The target is a restriction alleviation protein of the Lar family from Eubacteriales, and the binder is a 112-residue nanobody (VHH).

Target sequence: MSVKIPTICPYCGGKVIFTDSAVLYGGKSYGDIYLCTNCNASVGVHNGTRRPLGTLANSVLKLKRQEVHRVFDGWWKAQKLGHGEAYRWLAGQMKLPVHRTHIGQFDMVQCEQTIQAVYAAQTEKEAA

Starting nanobody: EVQLVESGGGLVQAGGSLRLSCVASGITFGDGNTAWYRQPPGNERDWVATIVGTLTYYADSVKGRFTVSRDNAKNTLYLQMNSLEPEDTATYYCWDYDNQIWGQGTLVTVSS

Co-folded model of the target and the binder:
């Protein structure tokens, strides 16, 4: 299931627009974004599309999602899993359907749960 | 046919001012999401300013010198450029995010 196009900011209720990321970076563009005009929460899009990469994120959530990617991707690549296998495993851990298991859509709690699930899997393997 | 047509470019001395216009036909700007970009000779197109509703945003290089505005009765987007510098020399384009259309551009040359 694709992420719905954001129109209202979940953090402050501000209007969300589709615009050049240069707005956030003083004139340097890193592609197009959805941007909250009140609090600057934002999310990028899939290349050449208007489809958001995930849900709107403030700076704190953006950093947490980056940490989750580093931990989770590092782990399943070290386990030599395929991307699909890794996300089926994560869906099981999160008790989500696979098609709704996207780190770009996770809130702070789900991000922490992912990190803990990876840690637990590492500990189980070491004990076996 | 949908068109954006820029005008008001020309040759100006450094420190001078120009006002660019962008007239839309076939669409209405309204409170929509519109912007000015510029392409210096031999370089990539750079973002300059955006207006959406009543909100305005500016590149750091033009803040305090340029003002974007819109007159909905004339269906026209403006860029007031003050304190022009030779580095502002470029072809200036208007862009409409909602309809994804560029104007043809207007050349601004700032002599030192």
């Amino acid at each position: 299931m694709s992420v719905k196009i954001p129109t209202i900011c979940p953090y402050c209720g501000g209007k969300v627009i589709f615009t050049d990321s240069a707005v956030l970076y003083g004139g340097k563009s890193y592609g197009d974004i959805y941007l909250c005009t009140n609090c600057n929460a934002s999310v990028g899009v899939h290349n050449g599309t208007r489809r958001p990469l995930g849900t709107l994120a403030n700076s704190v959530l953006k950093l947490k999602r980056q940490e989750v990617h580093r931990v989770f991707d590092g782990w399943w690549k070290a386990q030599k899993l395929g991307h699909g296998e890794a996300y089926r495993w994560l869906a099981g851990q999160m008790k989500l359907p696979v098609h709704r298991t996207h780190i770009g859509q996770f809130d702070m709690v789900q991000c922490e749960q992912t990190i803990q699930a990876v840690y637990a899997a590492q500990t189980e393997k070491e004990a076996a | 046919e949908v068109q954006l047509v820029e005008s008001g470019g020309g040759l100006v001395q450094a420190g001078g001012s120009l006002r660019l216009s962008c007239v839309a036909s076939g669409i209405t700007f309204g409170d929509g999401n519109t912007a000015w970009y510029r392409q210096p000779p031999g370089n990539e197109r750079d973002w300059v300013a955006t207006i959406v509703g009543t909100l305005t945003y500016y590149a750091d290089s033009v803040k305090g010198r340029f003002t974007v505005s819109r007159d909905n009765a004339k269906n026209t987007l403006y860029l007031q450029m003050n304190s022009l510098e030779p580095e502002d020399t470029a072809t200036y384009y208007c862009w409409d995010y909602d309809n994804q259309i560029w104007g043809q551009g207007t050349l601004v040359t700032v002599s030192s």

The site on the target comprises the strand residues Ile17, Phe18, Thr19, Asp20 and Asp32, the helical residues Ala22 and Val23, and the loop residues Lys15, Gly26, Gly27, Thr37 and Arg50. Residues are numbered sequentially along each chain, without an antibody numbering scheme. All structures and effects on binding described here are computed, and none is measured.

In the starting complex, Asn33 in CDR1 of the nanobody forms a hydrogen bond to the backbone of target Phe18. In CDR2, Val52, Leu55 and Tyr57 rest against target Ile17, Thr37 and Val23, respectively. Tyr97 in CDR3 lies on target Thr19 and forms hydrogen bonds with Asp20 and Arg50. The nanobody framework also takes part: Tyr37 forms a hydrogen bond to target Asp20, Trp47 covers target Ala22, Val23 and Gly27, and Asp60 meets target Gly26, with a hydrogen bond between their backbones.

## Mutant 1: position 57

The first mutant has asparagine in place of Tyr57, the CDR2 residue whose ring leans on target Val23. After this replacement, the nanobody is predicted to bind more loosely, and the starting design remains the running best.

The mutant cannot be placed on the target with confidence, so its contacts are unknown. A short, polar amide is plausibly a poor substitute for an aromatic ring beside a hydrophobic valine.

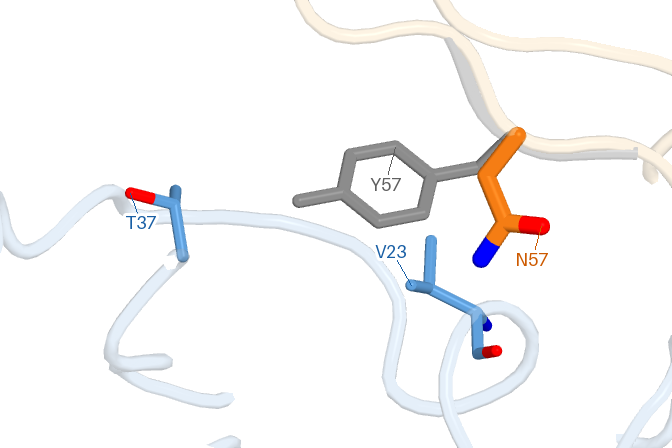
Asparagine (orange) in place of Tyr57 (gray), with the mutant overlaid on the earlier pose and target Val23 and Thr37 in blue. The close-ups each come from a single predicted structure, whose polar contacts are dashed; some don't hold up in repeat predictions, and the text doesn't count them.

## Mutant 2: position 57

Tryptophan in place of Tyr57 changes the same residue, whose only target partner is Val23. The predicted effect is favorable for binding, and this mutant becomes the running best.

Trp57 keeps the contact with target Val23 and also reaches Ile17 and Thr37. The broader indole ring appears to span a largely nonpolar patch assembled from a helix, a strand and a loop, of which tyrosine covers only one part.

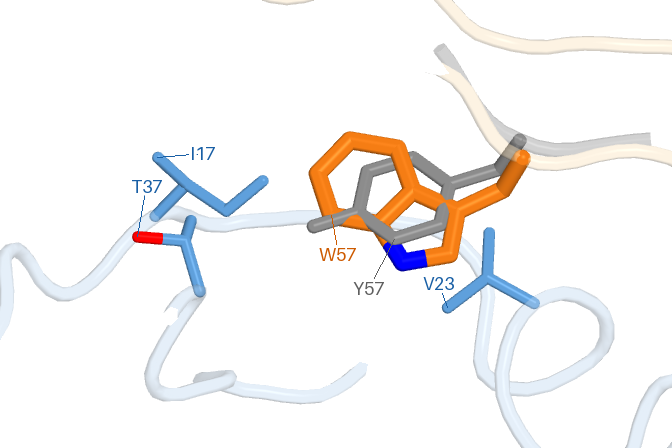
Tryptophan in place of Tyr57, with target Ile17, Val23 and Thr37.

## Mutant 3: position 100

This mutant carries glutamate in place of Gln100, a CDR3 residue that only grazes target Arg50. With the running best as the baseline, the replacement raises predicted affinity, and it is carried forward together with Trp57.

Glu100 lies against target Arg50 and forms a salt bridge with it. Glutamine and glutamate are nearly the same in size and shape, so the gain most likely comes from setting a negative charge beside the positive guanidinium group.

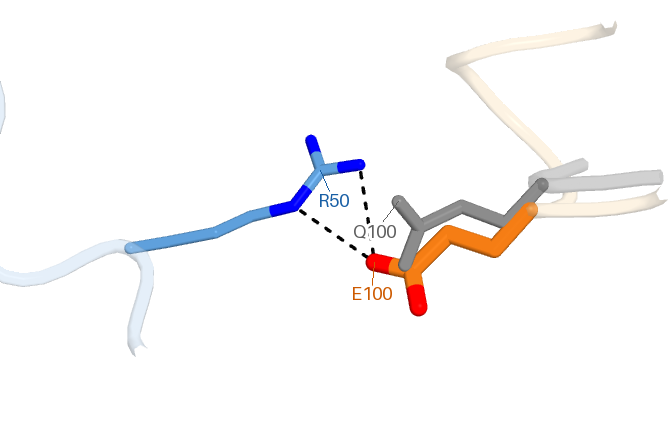
Glutamate in place of Gln100, with target Arg50.

## Mutant 4: position 57

Isoleucine in place of Trp57 puts a branched aliphatic side chain where the indole touches target Ile17, Val23 and Thr37. The nanobody is expected to bind far more loosely after this change, and Trp57 stays.

Ile57 reaches only target Val23, and the backbone hydrogen bond between nanobody Asp60 and target Gly26 disappears. Hydrophobicity alone thus seems insufficient here. The loss of a bond elsewhere suggests that the smaller side chain also alters how this stretch of the nanobody sits on the target.

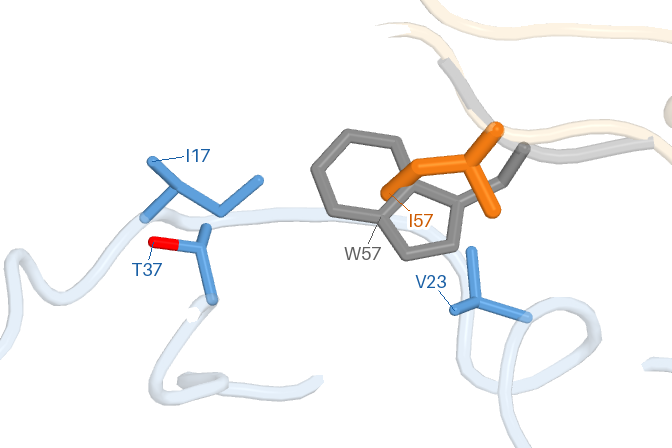
Isoleucine in place of Trp57, with target Ile17, Val23 and Thr37.

## Mutant 5: position 55

Glycine stands in place of Leu55, the CDR2 residue that rests on target Thr37. The computed effect on binding is unfavorable, so the running best keeps leucine.

Gly55 makes no persistent contact with the target, and nanobody Trp57 loses its contact with target Ile17. Leucine may therefore both cover Thr37 and help to position the nearby indole. The greater backbone freedom of glycine could also loosen the loop.

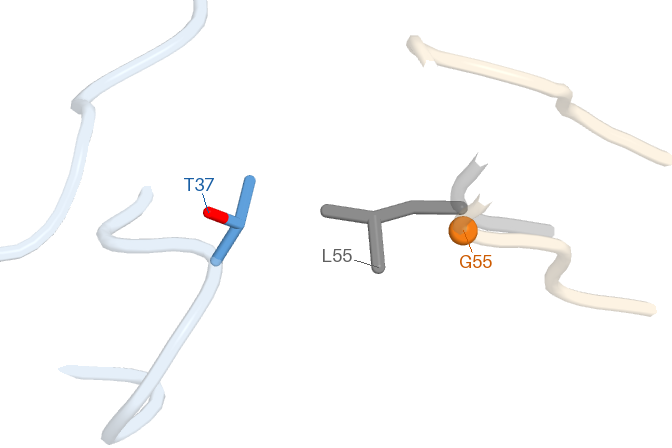
Glycine in place of Leu55, with target Thr37.

## Mutant 6: position 52

Isoleucine in place of Val52 adds one carbon to a CDR2 side chain that sits against target Ile17. Relative to the running best, this lowers modelled affinity, and Val52 is retained.

Ile52 still touches target Ile17. Elsewhere, nanobody Tyr97 gains a hydrogen bond to target Asp32, while Trp57 loses contact with target Thr37. One reading is that the space around Ile17 is already well filled, so that extra bulk displaces the indole at a cost the new bond does not repay.

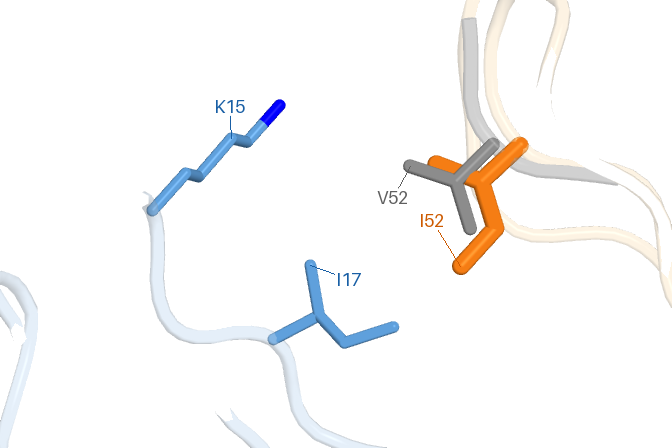
Isoleucine in place of Val52, with target Lys15 and Ile17.

## Mutant 7: position 100

Arginine in place of Glu100 reverses the charge of the CDR3 residue that pairs with target Arg50. Looser binding is predicted, and the running best is unchanged.

The salt bridge is gone, and Arg100 brings its own positive charge close to target Arg50. Nanobody Tyr97 picks up a contact with target Asp20, apparently too little to compensate. The result supports an electrostatic explanation for the benefit of glutamate.

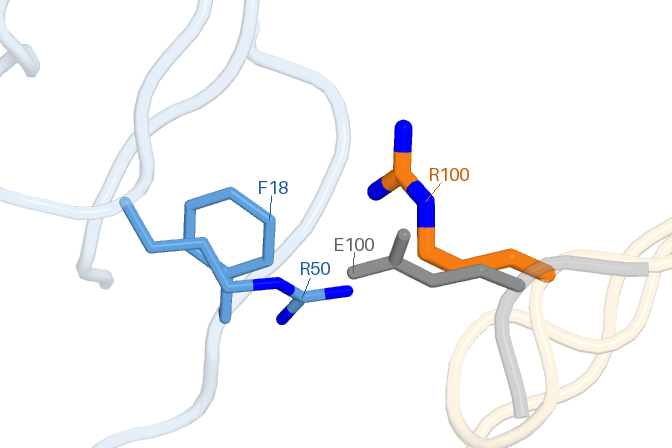
Arginine in place of Glu100, with target Phe18 and Arg50.

## Mutant 8: position 34

This mutant has valine in place of Thr34, a CDR1 residue with no lasting target contact. The predicted effect is neutral for binding, and the replacement is not carried forward.

Val34 does not engage the target either. Exchanging a hydroxyl for a methyl group preserves the branched shape, and away from the contact surface the change in polarity probably matters little.

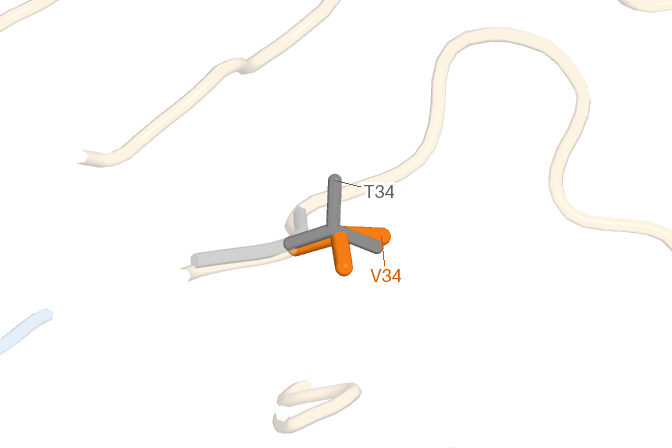
Valine in place of Thr34, with no target residue near enough to be drawn.

## Mutant 9: position 97

Histidine is introduced in place of Tyr97 in CDR3. In the running best, this tyrosine lies on target Phe18 and Thr19, forms a hydrogen bond to the backbone of Asp20, and bonds through its own backbone to Arg50. The replacement keeps computed affinity about at baseline, and tyrosine stays in the running best.

His97 preserves the contacts with target Phe18 and Thr19 but makes neither hydrogen bond. Nanobody Asn33 gains a hydrogen bond to target Thr19, while Glu100 fits less closely against target Arg50. Ring contact may matter more here than the two lost bonds, or the new bond may offset them.

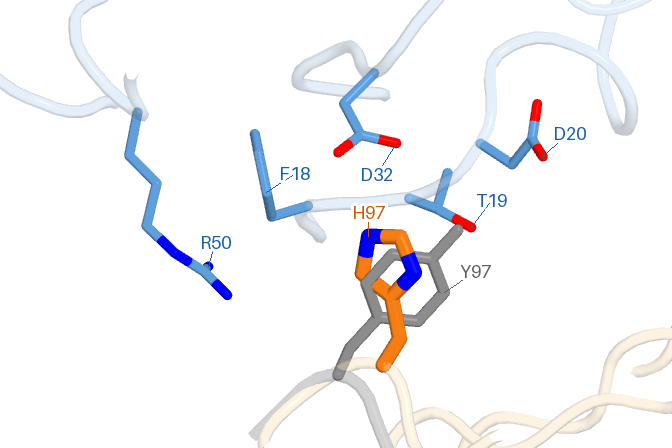
Histidine in place of Tyr97, with target Phe18, Thr19, Asp20, Asp32 and Arg50.

## Mutant 10: position 100

Tryptophan in place of Glu100 substitutes a large aromatic group for the salt-bridge partner of target Arg50. After this replacement, the nanobody is predicted to bind more weakly, so Glu100 is kept.

Trp100 lies against both Phe18 and Arg50 of the target, and nanobody Tyr97 adds a contact with target Asp20. The neutral indole cannot form a salt bridge, however, and charge pairing seems to be worth more at this position than wider surface contact.

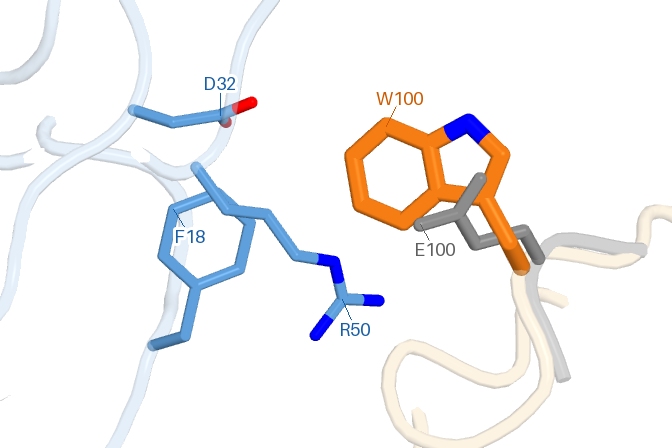
Tryptophan in place of Glu100, with target Phe18, Asp32 and Arg50.

## Mutant 11: position 33

Serine stands in place of Asn33, the CDR1 residue that forms a hydrogen bond to the backbone of target Phe18. The modelled effect is unfavorable for binding, and asparagine remains.

Ser33 only brushes target Phe18 and Thr19, and the hydrogen bond is absent, although nanobody Tyr97 again gains a contact with target Asp20. Serine can form hydrogen bonds, but it is probably too short to reach the backbone of the target strand.

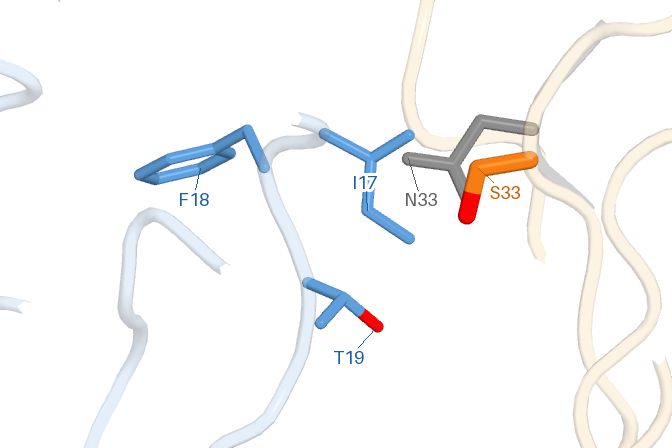
Serine in place of Asn33, with target Ile17, Phe18 and Thr19.

## Mutant 12: position 57

Phenylalanine in place of Trp57 offers a different aromatic ring where the indole meets target Ile17, Val23 and Thr37. Compared with the running best, predicted affinity falls, and tryptophan is retained.

Phe57 touches only target Val23, as tyrosine and isoleucine do. The advantage of tryptophan therefore seems to lie in the reach of its two fused rings, which aromatic character alone does not supply.

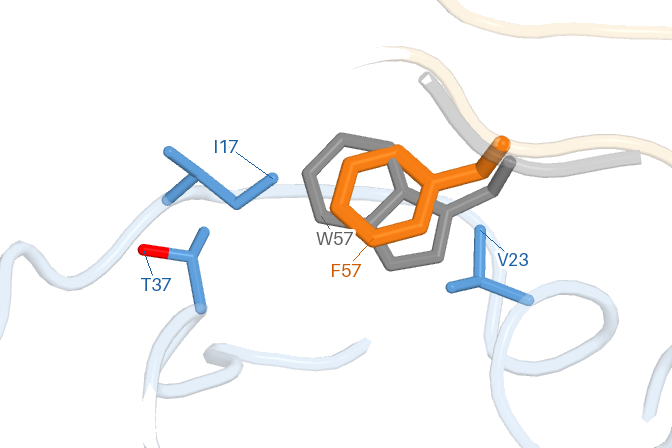
Phenylalanine in place of Trp57, with target Ile17, Val23 and Thr37.

## Mutant 13: position 97

This mutant carries tryptophan in place of Tyr97, which rests on target Phe18 and Thr19 and forms hydrogen bonds with Asp20 and Arg50. The computed effect is favorable for binding, and the mutant becomes the running best.

Trp97 covers target Phe18, Thr19, Asp20 and Asp32, and its backbone keeps the hydrogen bond to Arg50. The bond to the Asp20 backbone is lost. Broader coverage of the target strands probably outweighs that loss, in keeping with the histidine mutant, which also lacks this bond at little predicted cost.

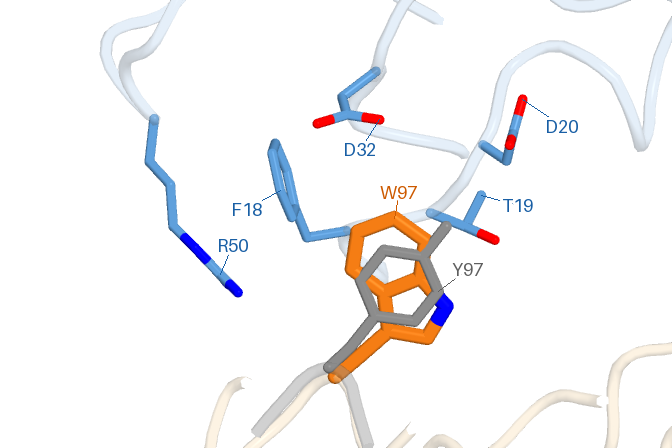
Tryptophan in place of Tyr97, with target Phe18, Thr19, Asp20, Asp32 and Arg50.

## Mutant 14: position 33

Glutamine in place of Asn33 lengthens by one methylene the side chain that bonds to the backbone of target Phe18. The nanobody is expected to bind much as before, and the running best keeps Asn33.

Gln33 maintains that hydrogen bond and adds another to target Thr19. At the same time, nanobody Trp57 loses contact with target Ile17, and Glu100 no longer lies snugly against target Arg50. The local gain and the more distant losses may roughly cancel.

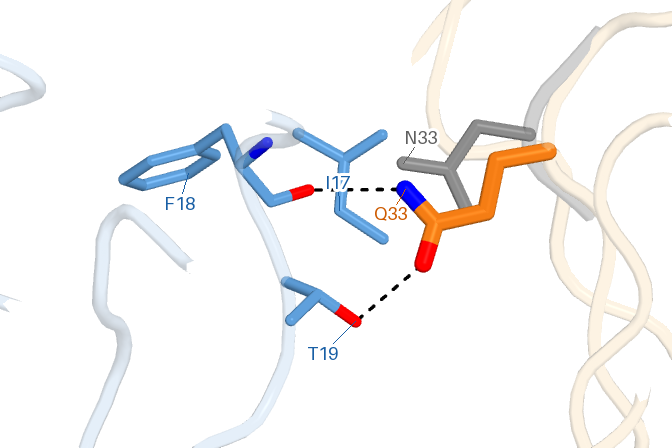
Glutamine in place of Asn33, with target Ile17, Phe18 and Thr19.

## Mutant 15: position 59

Methionine is introduced in place of Ala59, a CDR2 residue in marginal contact with target Gly26 and Gly27. The predicted effect on binding is neutral, and alanine stays.

Despite its length, Met59 also merely skims the two glycines. This target loop seems to offer no pocket that a longer hydrophobic side chain could fill from this position.

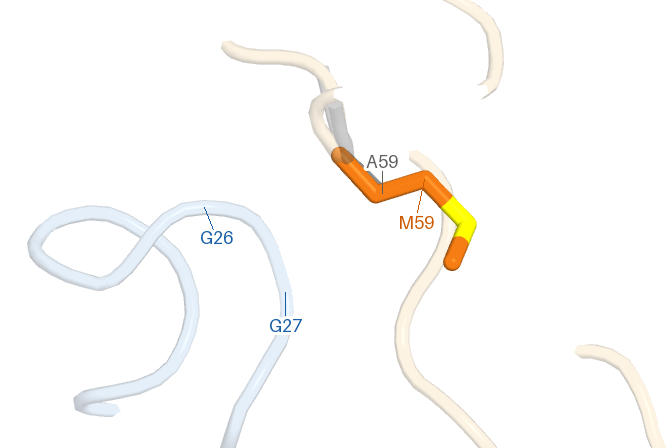
Methionine in place of Ala59, with target Gly26 and Gly27.

## Mutant 16: position 33

Arginine in place of Asn33 puts a long, positively charged side chain where the amide bonds to the backbone of target Phe18. Against the running best, the replacement greatly lowers predicted affinity and is not adopted.

No reliable binding orientation emerges, so specific contacts cannot explain the result. Arginine may be too bulky, or its charge too costly to bury, in a space that accommodates the neutral amides of asparagine and glutamine.

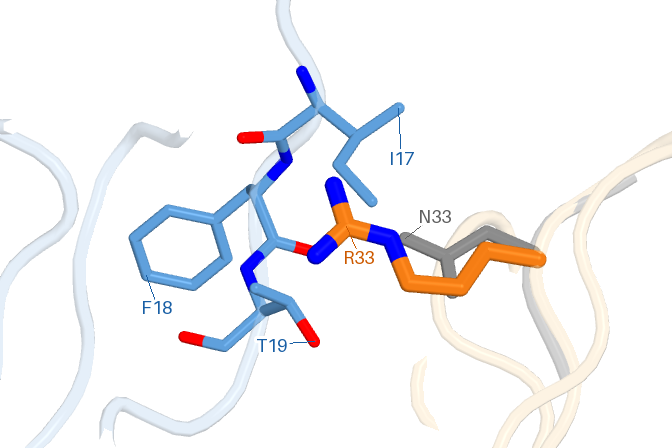
Arginine in place of Asn33, overlaid on the earlier pose, with target Ile17, Phe18 and Thr19.

## Final design and preferences of the site

The best design overall is mutant 13, which carries tryptophan in place of Tyr57, tryptophan in place of Tyr97 and glutamate in place of Gln100. It is predicted to bind far better than the starting nanobody, and its interface is modelled with moderate confidence.

Final nanobody: EVQLVESGGGLVQAGGSLRLSCVASGITFGDGNTAWYRQPPGNERDWVATIVGTLTWYADSVKGRFTVSRDNAKNTLYLQMNSLEPEDTATYYCWDWDNEIWGQGTLVTVSS

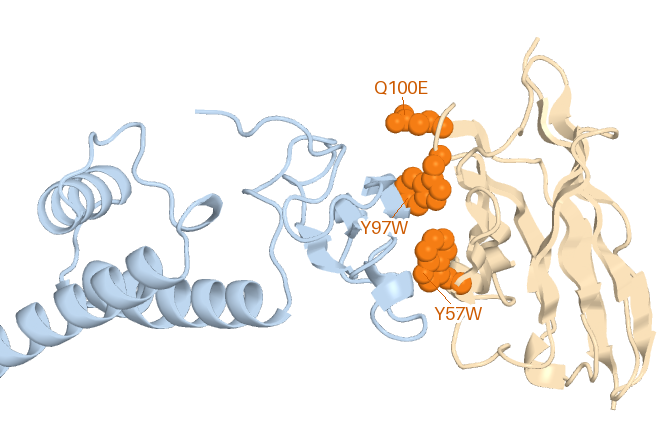
The whole final complex, with the target in pale blue, the nanobody in pale orange and the side chains that differ from the start as orange spheres.

The predictions favor two broad aromatic side chains and one acidic side chain on the nanobody. Tryptophan at position 57 spans target Ile17, Val23 and Thr37, tryptophan at 97 covers target Phe18 to Asp20 and Asp32, and glutamate at 100 pairs with target Arg50. Around them, the models favor a neutral amide at 33 that reaches the backbone of target Phe18, valine at 52 and leucine at 55. Framework residues Tyr37, Trp47 and Asp60 complete the interface, although no mutant tests them.

The predictions argue against smaller side chains at 57, extra bulk at 52, glycine at 55, serine or arginine at 33, and giving up the negative charge at 100, even for a residue that touches more of the target. Valine at 34 and methionine at 59, where the nanobody has little or no contact with the target, bring no predicted benefit.